Reshaping a minibinder against a DUF3806 domain

The starting design is a minibinder of 64 residues, with a short opening loop and three helices. It sits against a DUF3806 domain-containing protein from Micrococcales. Every structure and outcome here is computed, and nothing is a measured affinity.

Target sequence: MGILQRWRRRDDDGDHGEVAGRPVDDADLEHVEEVAARPLTGEEEARLESYRLRYAKHDIDPADLASIARAWSAALGRDDEAEAAEVVTVVATAVGDHLVGTGYRWVVSTDPFGTDLAVEPPRRGVPVVVRTLVAVRWMQREQGWIENVVGHLARAARR

Starting binder: QPNYLSLREILDVLMKAVAEYFGKEEAEEIREKIEELFDNGDYDKLKAYVGSVRERVKEKKKEQ

Modelled complex:
């Protein structure tokens, strides 16, 4: 179990999440709630397409969650940090494309940690920044999450 | 609700605590380092750095 897993679960009694020690002003509230989404530019569409060209190398069909899960498990088995950026990128792209097939759409999301590709649900909801979803699980070497987590997001988007 | 927490959601909570205990200027510096490590794909280094930041916050909270 890594430090992030313990921290993510809030095993401490809310220590890192407690903000009651100081007044929250309007600037803090605006900063916390600001998430902006916009369409991809042509250059960003081309970059996304370049990631899709990598599916064949990893035997990924984004319509098939099991294929994504197999690619993930194989990458964890190799446990090669030199591959980490590619694995996170390719799996994140495949997750995003899978969710688009269920009704999400690609957007570019901007938040305090920067600007990145994301998928937005068809109704009101927070865009999913797919690289951050996948990277945290790489850092934790988490197995067995793809079909459960991604399938759940797909079902939540349906009516 | 589905459990789909990402690194961004986890770090947002940490960064609020950093700003509270160490101030907004230090929070910006830490955020920039996190973004750099993330963008470079240096995930093992990012894990260690975030862990160290979390420990600094935990230590400071105990002093208060």
């Amino acid at each position: 179990m890594g430090i992030l897993q313990r921290w993510r679960r809030r095993d401490d009694d809310g220590d890192h999440g407690e903000v009651a020690g100081r007044p929250v002003d309007d600037a803090d509230l605006e900063h916390v709630e600001e998430v902006a989404a916009r369409p991809l530019t042509g250059e960003e569409e081309a970059r996304l397409e370049s990631y899709r060209l990598r599916y064949a190398k990893h035997d990924i069909d984004p319509a098939d969650l099991a294929s994504i899960a197999r690619a993930w498990s194989a990458a964890l088995g190799r446990d090669d940090e030199a591959e980490a950026a590619e694995v996170v990128t390719v799996v994140a792209t495949a997750v995003g494309d899978h969710l688009v097939g269920t009704g999400y759409r690609w957007v570019v999301s901007t938040d305090p940690f920067g600007t990145d590709l994301a998928v937005e649900p068809p109704r009101r909801g927070v865009p999913v920044v797919v690289r951050t979803l996948v990277a945290v699980r790489w850092m934790q070497r988490e197995q067995g999450w793809i079909e459960n987590v991604v399938g759940h997001l797909a079902r939540a988007a349906r009516r | 609700q589905p459990n789909y927490l990402s690194l961004r959601e986890i770090l947002d909570v940490l960064m609020k605590a950093v700003a509270e205990y160490f101030g907004k200027e230090e929070a910006e510096e830490i955020r920039e380092k996190i973004e750099e490590l993330f963008d470079n794909g240096d995930y093992d280094k990012l894990k260690a750095y975030v862990g160290s930041v979390r420990e600094r916050v935990k230590e400071k909270k105990k002093e208060q």

The binder's first helix lays L7 against the target's T132, V136 and M139, while its R8 forms a salt bridge with the target's D111. The binder's L11, M15 and R31 gather around the target's F113, and its third helix rests Y43 on a largely nonpolar patch. Each trial swaps binder residues in the parent, the best design so far.

Would you expect R8->M with K16->E to help this binder engage the target? No, it is predicted to hinder engagement badly, and no reliable pose emerges. The binder's R8 lies against the target's F113 and T132 as well as pairing with D111. Methionine is long but uncharged, so the lost salt bridge is a plausible cause. K16 has no lasting target contact, though its swap cannot be cleared.

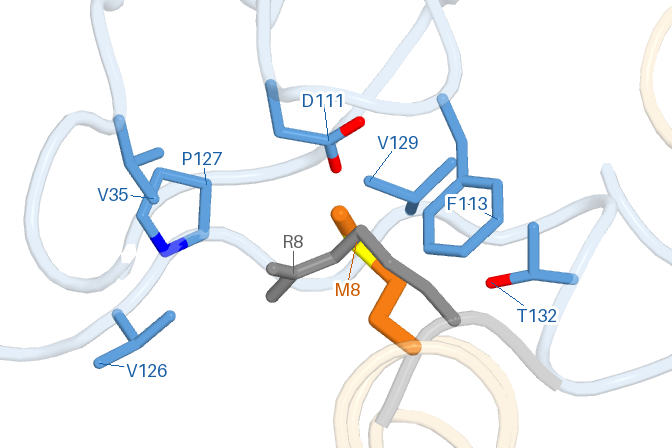
R8->M, overlaid on the parent's pose near the target's D111, F113 and T132, with the old side chain gray, the new one orange and target residues blue. The close-ups each come from a single predicted structure, whose polar contacts are dashed; the text counts only contacts that most of the models share.

Would Y4->I with R8->P make the binder better? Probably not; it looks far worse, with no dependable placement on the target. The binder's Y4 only grazes the target's L133, R137 and V149. Proline at position 8 again removes the charge facing the target's D111 and may also distort the first helix, making it the likelier culprit.

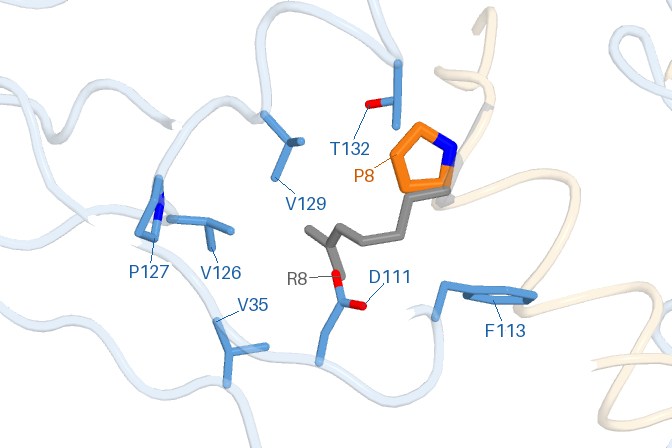
R8->P, overlaid on the parent's pose near the target's D111, F113 and T132.

With V13->T, does the binder become less sticky toward the target? No, it is predicted to be about equally sticky. Neither side chain at this first-helix position keeps a target contact, which may be why the added hydroxyl matters so little. The pose shifts and the binder's P2 meets the target's N148, but the parent stays.

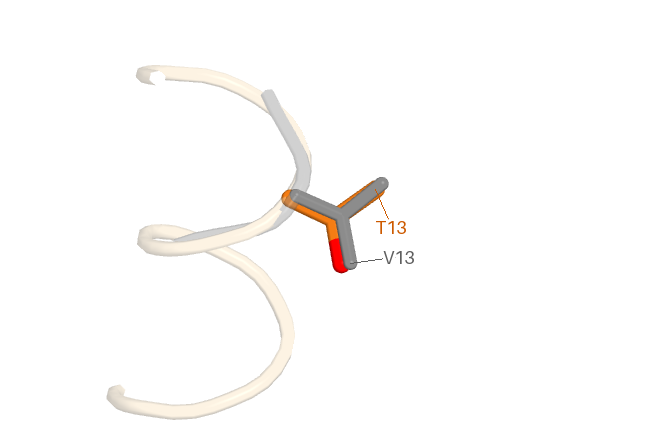
V13->T, with the parent overlaid on the new pose and no target residue near enough to draw.

Is the variant with Y43->G and K61->Y a weaker or stronger partner? Much weaker, the prediction suggests, and its pose is uncertain. The binder's Y43 covers the target's A84, V88, A135, W138 and M139. Glycine leaves nothing to fill that space and tends to loosen a helix. That seems more important than changing K61, which has no regular target contact.

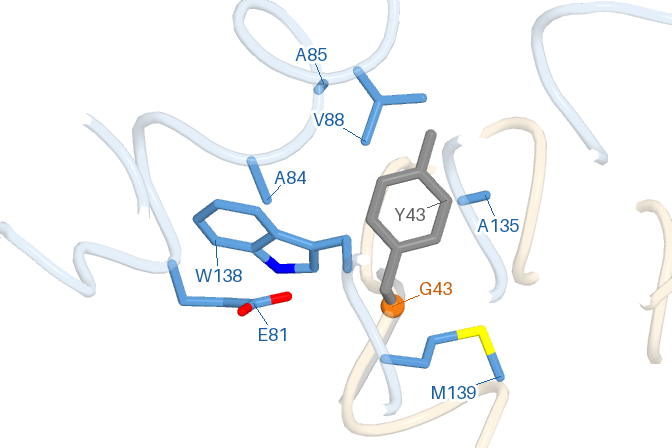
Y43->G, overlaid on the parent's pose among the target's A84, V88, A135, W138 and M139.

Should P2->N with I10->V help the binder engage? No, predicted engagement is essentially unaffected, and neither swap is kept. Binder position 2 holds no consistent contact before or after. The binder's I10 just brushes the target's V136, and the shorter valine gives that up as the pose shifts. Apparently there is little to lose here.

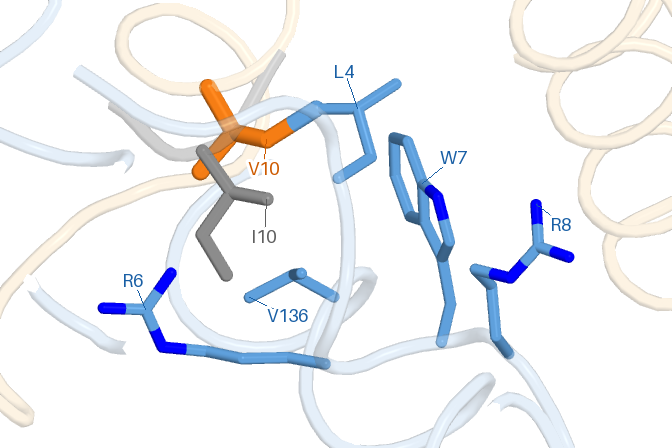
I10->V, with the target's L4, W7 and V136 nearby.

Would A17->G with E35->M improve the binder? Probably, yes: it is predicted to bind better and becomes the parent. In the second helix, the binder's E35 hardly reaches the target's F113 and G114, whereas methionine settles against F113. A flexible, nonpolar chain should suit that aromatic ring better than a carboxylate. Position 17 stays off the interface, but the swaps come together and the pose moves, so the credit cannot be divided.

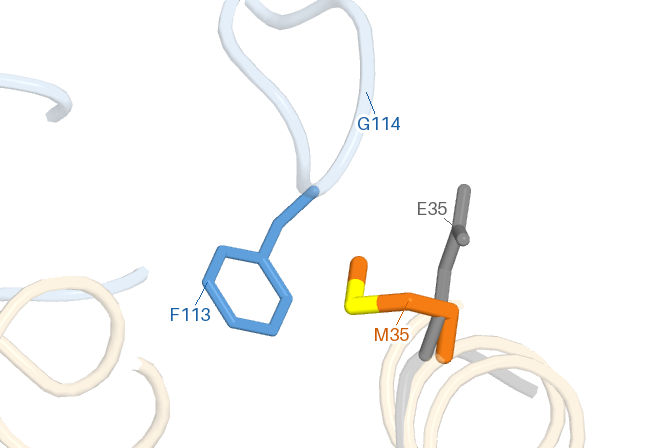
E35->M beside the target's F113 and G114.

Do R8->W and R54->K make the binder less sticky? Yes, far less sticky by prediction, with no convincing pose. R54->K keeps the charge at a binder position that only skims the target's W7, H16 and G17. Tryptophan at position 8 offers plenty of surface but cannot form a salt bridge with the target's D111. Methionine, proline and tryptophan all point to a need for that charge, although each arrives with a second swap.

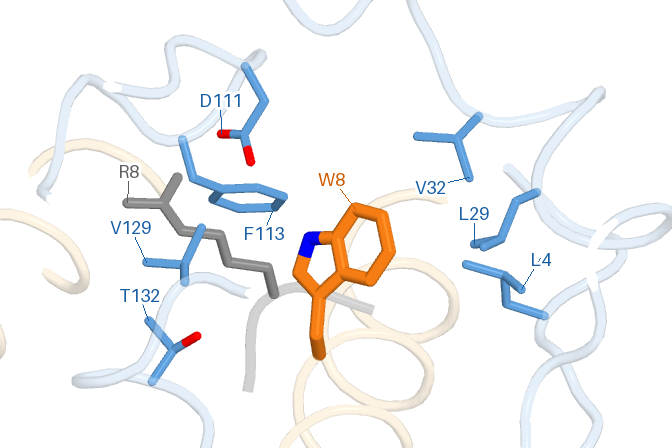
R8->W, overlaid on the parent's pose near the target's D111, F113, V129 and T132.

Is the variant with P2->K and L7->Y a weaker or stronger partner? Weaker, it appears from the model. Lysine gives up the contact the binder's P2 now makes with the target's N148. Tyrosine still touches the target's T132, V136 and M139, but L7's backbone hydrogen bond with T132 is gone. Despite new contacts from the binder's R8 and Y43, its opening loop loses hydrogen bonds to the target's R137 and H152. The larger ring may fit leucine's site poorly and push the loop out of place.

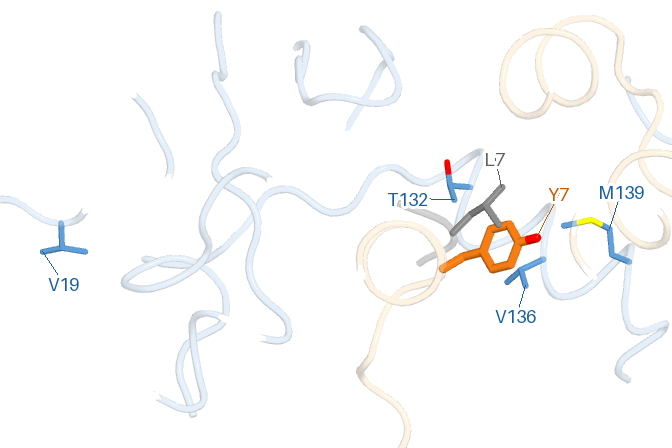
L7->Y against the target's T132, V136 and M139.

Would you expect S6->R with L7->Q to help engagement? No, it should hinder it severely, and the prediction settles on no trustworthy pose. The binder's small S6 sits against the target's T132, where arginine could be crowded. Glutamine puts a polar amide where L7 meets the target's nonpolar V136 and M139. Either could hurt, and together with the tyrosine result this suggests that position 7 prefers a compact, greasy side chain.

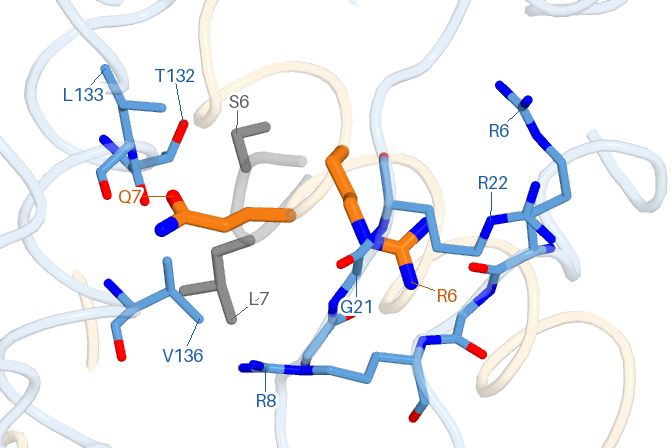
S6->R and L7->Q, overlaid on the parent's pose near the target's T132, L133 and V136.

Would R54->D make the binder better? Probably, yes; predicted binding improves, and this is the new parent. Arginine at this third-helix position makes only glancing contact. Aspartate forms a salt bridge with the target's R6, rests against the target's I3 and hydrogen bonds to its backbone. As the pose shifts, the binder's I10 also reaches the target's L4. This lone swap earns the credit, likely because a negative charge suits the target's arginine-rich N-terminus.

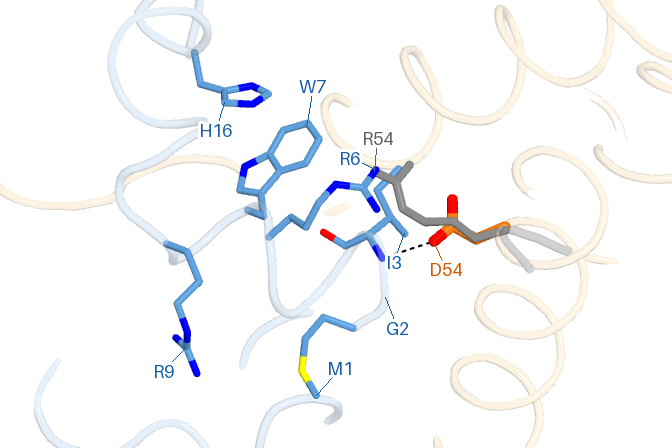
R54->D near the target's I3, R6 and W7.

With N3->I and Y4->A, does the binder become less sticky? No, it is predicted to be stickier, and both swaps pass into the parent. Isoleucine keeps position 3's backbone hydrogen bond to the target's R137 and adds contact with N148 and H152. Position 4 trades the target's H152 for L153, while the binder's P2 lets go of N148 and V149. The loop seems to reseat itself with nonpolar side chains against this target helix, though neither swap is tested alone.

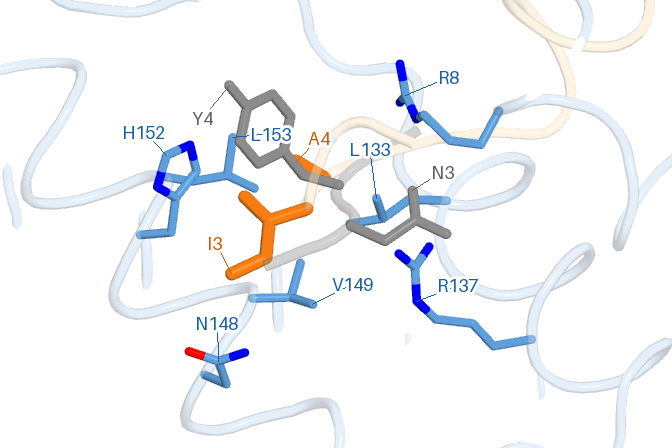
N3->I and Y4->A near the target's R137, N148, H152 and L153.

Is the variant with P2->E and F38->L a weaker or stronger partner? Weaker, according to the prediction. Binder position 2 only brushes the target's N-terminal arginines either way. In the second helix, F38 lies against the target's R131 and T132, while leucine scarcely reaches F113 and T132. The pose shifts, parting the binder's S6 from T132 and breaking its D39 salt bridge with R131. The broad ring probably helps seat this helix.

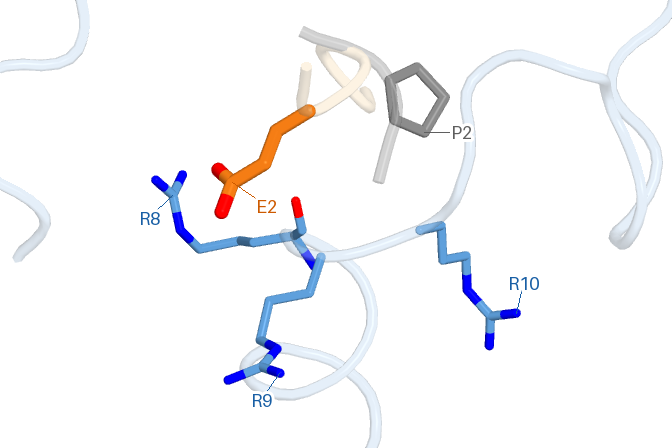
P2->E beside the target's R8, R9 and R10, with the parent overlaid on the new pose.

Should Y43->F help the binder engage? No, modelled engagement stays about the same, so tyrosine remains. Phenylalanine covers the same target residues, A84, V88, A135 and W138. The shifted binder gains backbone hydrogen bonds to the target's E81 and R131 but loses its D39 salt bridge. Set beside the glycine trial, this suggests the ring does the work and the hydroxyl is dispensable.

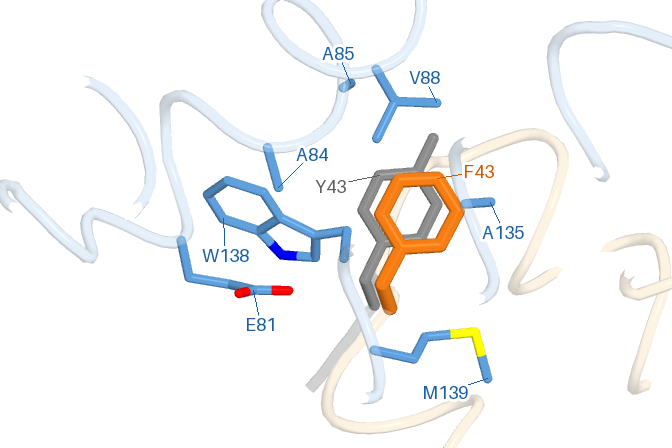
Y43->F among the target's A84, V88, A135 and W138.

Would I3->E with D44->E improve the binder? Probably not; it looks much worse, and the model cannot place it reliably. Glutamate puts a charge where the binder's I3 lies against the target's N148 and H152. The binder's D44 pairs with the target's R141 but also sits close to the negative E81, so a longer acid might upset that balance. Either swap could be responsible.

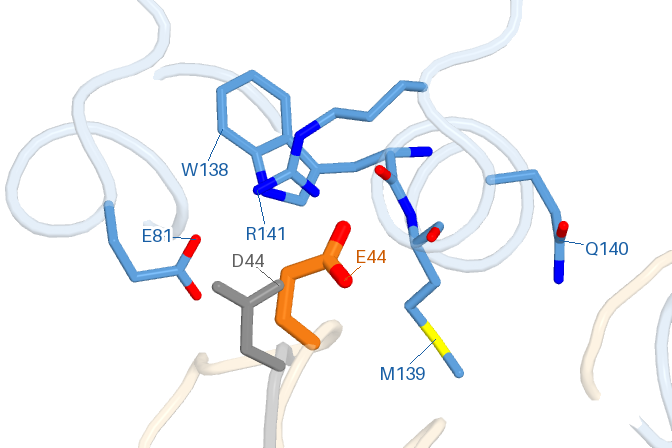
D44->E, overlaid on the parent's pose near the target's E81 and R141.

Do E9->L and K47->W leave the binder less sticky? Yes, far less so in the prediction, which yields no credible pose. The binder's E9 has no persistent target contact. Its K47 lies along the target's M139 and hydrogen bonds to that residue's backbone. A rigid, bulky tryptophan would struggle to copy the arrangement, so it is the more likely cause.

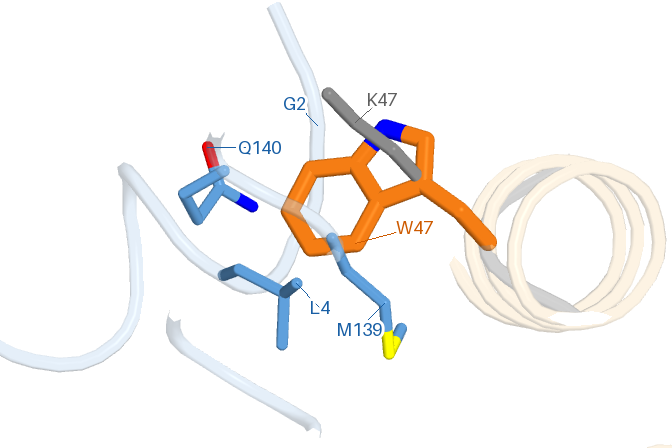
K47->W, overlaid on the parent's pose near the target's M139 and Q140.

Is the variant with Q1->L and E55->D a weaker or stronger partner? Much weaker, it appears, with no clear computed pose. The binder's Q1 touches the target's R8, and its E55 forms a salt bridge with the target's R6. The shorter aspartate may fall out of reach, but these contacts hardly explain so large a drop.

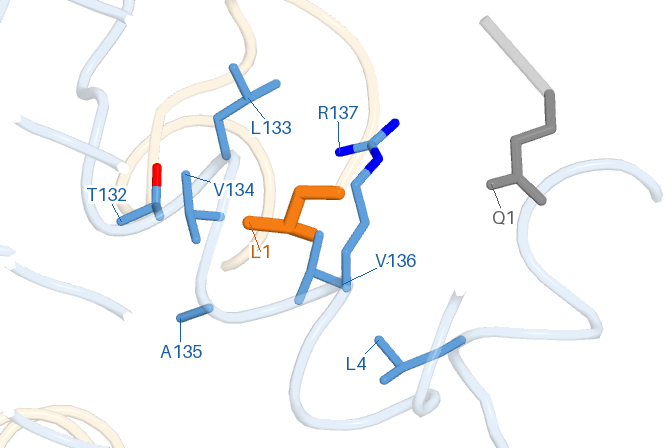
Q1->L, overlaid on the parent's pose near the target's T132, L133, V136 and R137.

Would you expect L5->M with R31->K to help engagement? Yes, it is predicted to help, and both swaps are kept. Methionine preserves position 5's backbone hydrogen bond to the target's R137. Lysine stays against the target's F113 and adds a hydrogen bond to the backbone of P112, while the binder's S6 gains one to the target's T132. Those bonds may explain the gain, though neither swap is isolated.

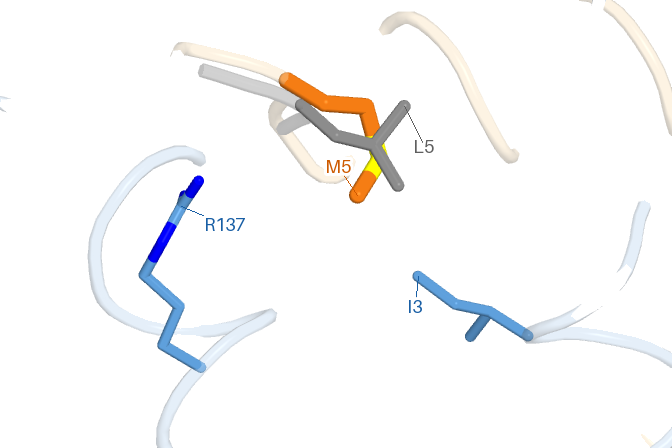
L5->M near the target's I3 and R137, with the parent overlaid on the new pose.

That variant is the best overall, predicted to bind far better than the start and with a confidently modelled interface. It carries N3->I, Y4->A, L5->M, A17->G, R31->K, E35->M and R54->D.

Final binder: QPIAMSLREILDVLMKGVAEYFGKEEAEEIKEKIMELFDNGDYDKLKAYVGSVDERVKEKKKEQ

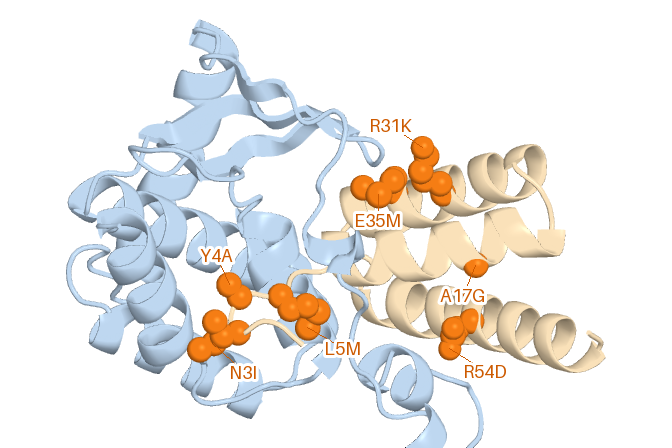
The final complex, with the target pale blue, the binder pale orange and side chains that differ from the start as orange spheres.

For this target, the predictions favor a binder with leucine at position 7 against the target's T132, V136 and M139, and arginine at 8 facing D111. They favor aromatic rings at binder positions 38, by the target's R131 and T132, and 43, where tyrosine or phenylalanine covers V88 and W138. The target's F113 is best served by the binder's L11, M15 and M35, with K31 reaching the neighboring backbone.

Around that core, the preferred binder has a small residue at 6, aspartate at 44 and lysine at 47. Its nonpolar I3 and A4 meet the target's H152 and L153, while its loop backbone bonds to R137. Aspartate at 54 suits the target's basic N-terminus, though its partner moves from the target's R6 to the target's R8 in the final model, so the exact pairing is uncertain.

The predictions argue against removing the binder's charge at 8, losing its rings at 38 or 43, putting bulky or polar residues at 7, crowding 6 or 47, or placing an acid at 3. These warnings all come from paired swaps, so they remain inferences.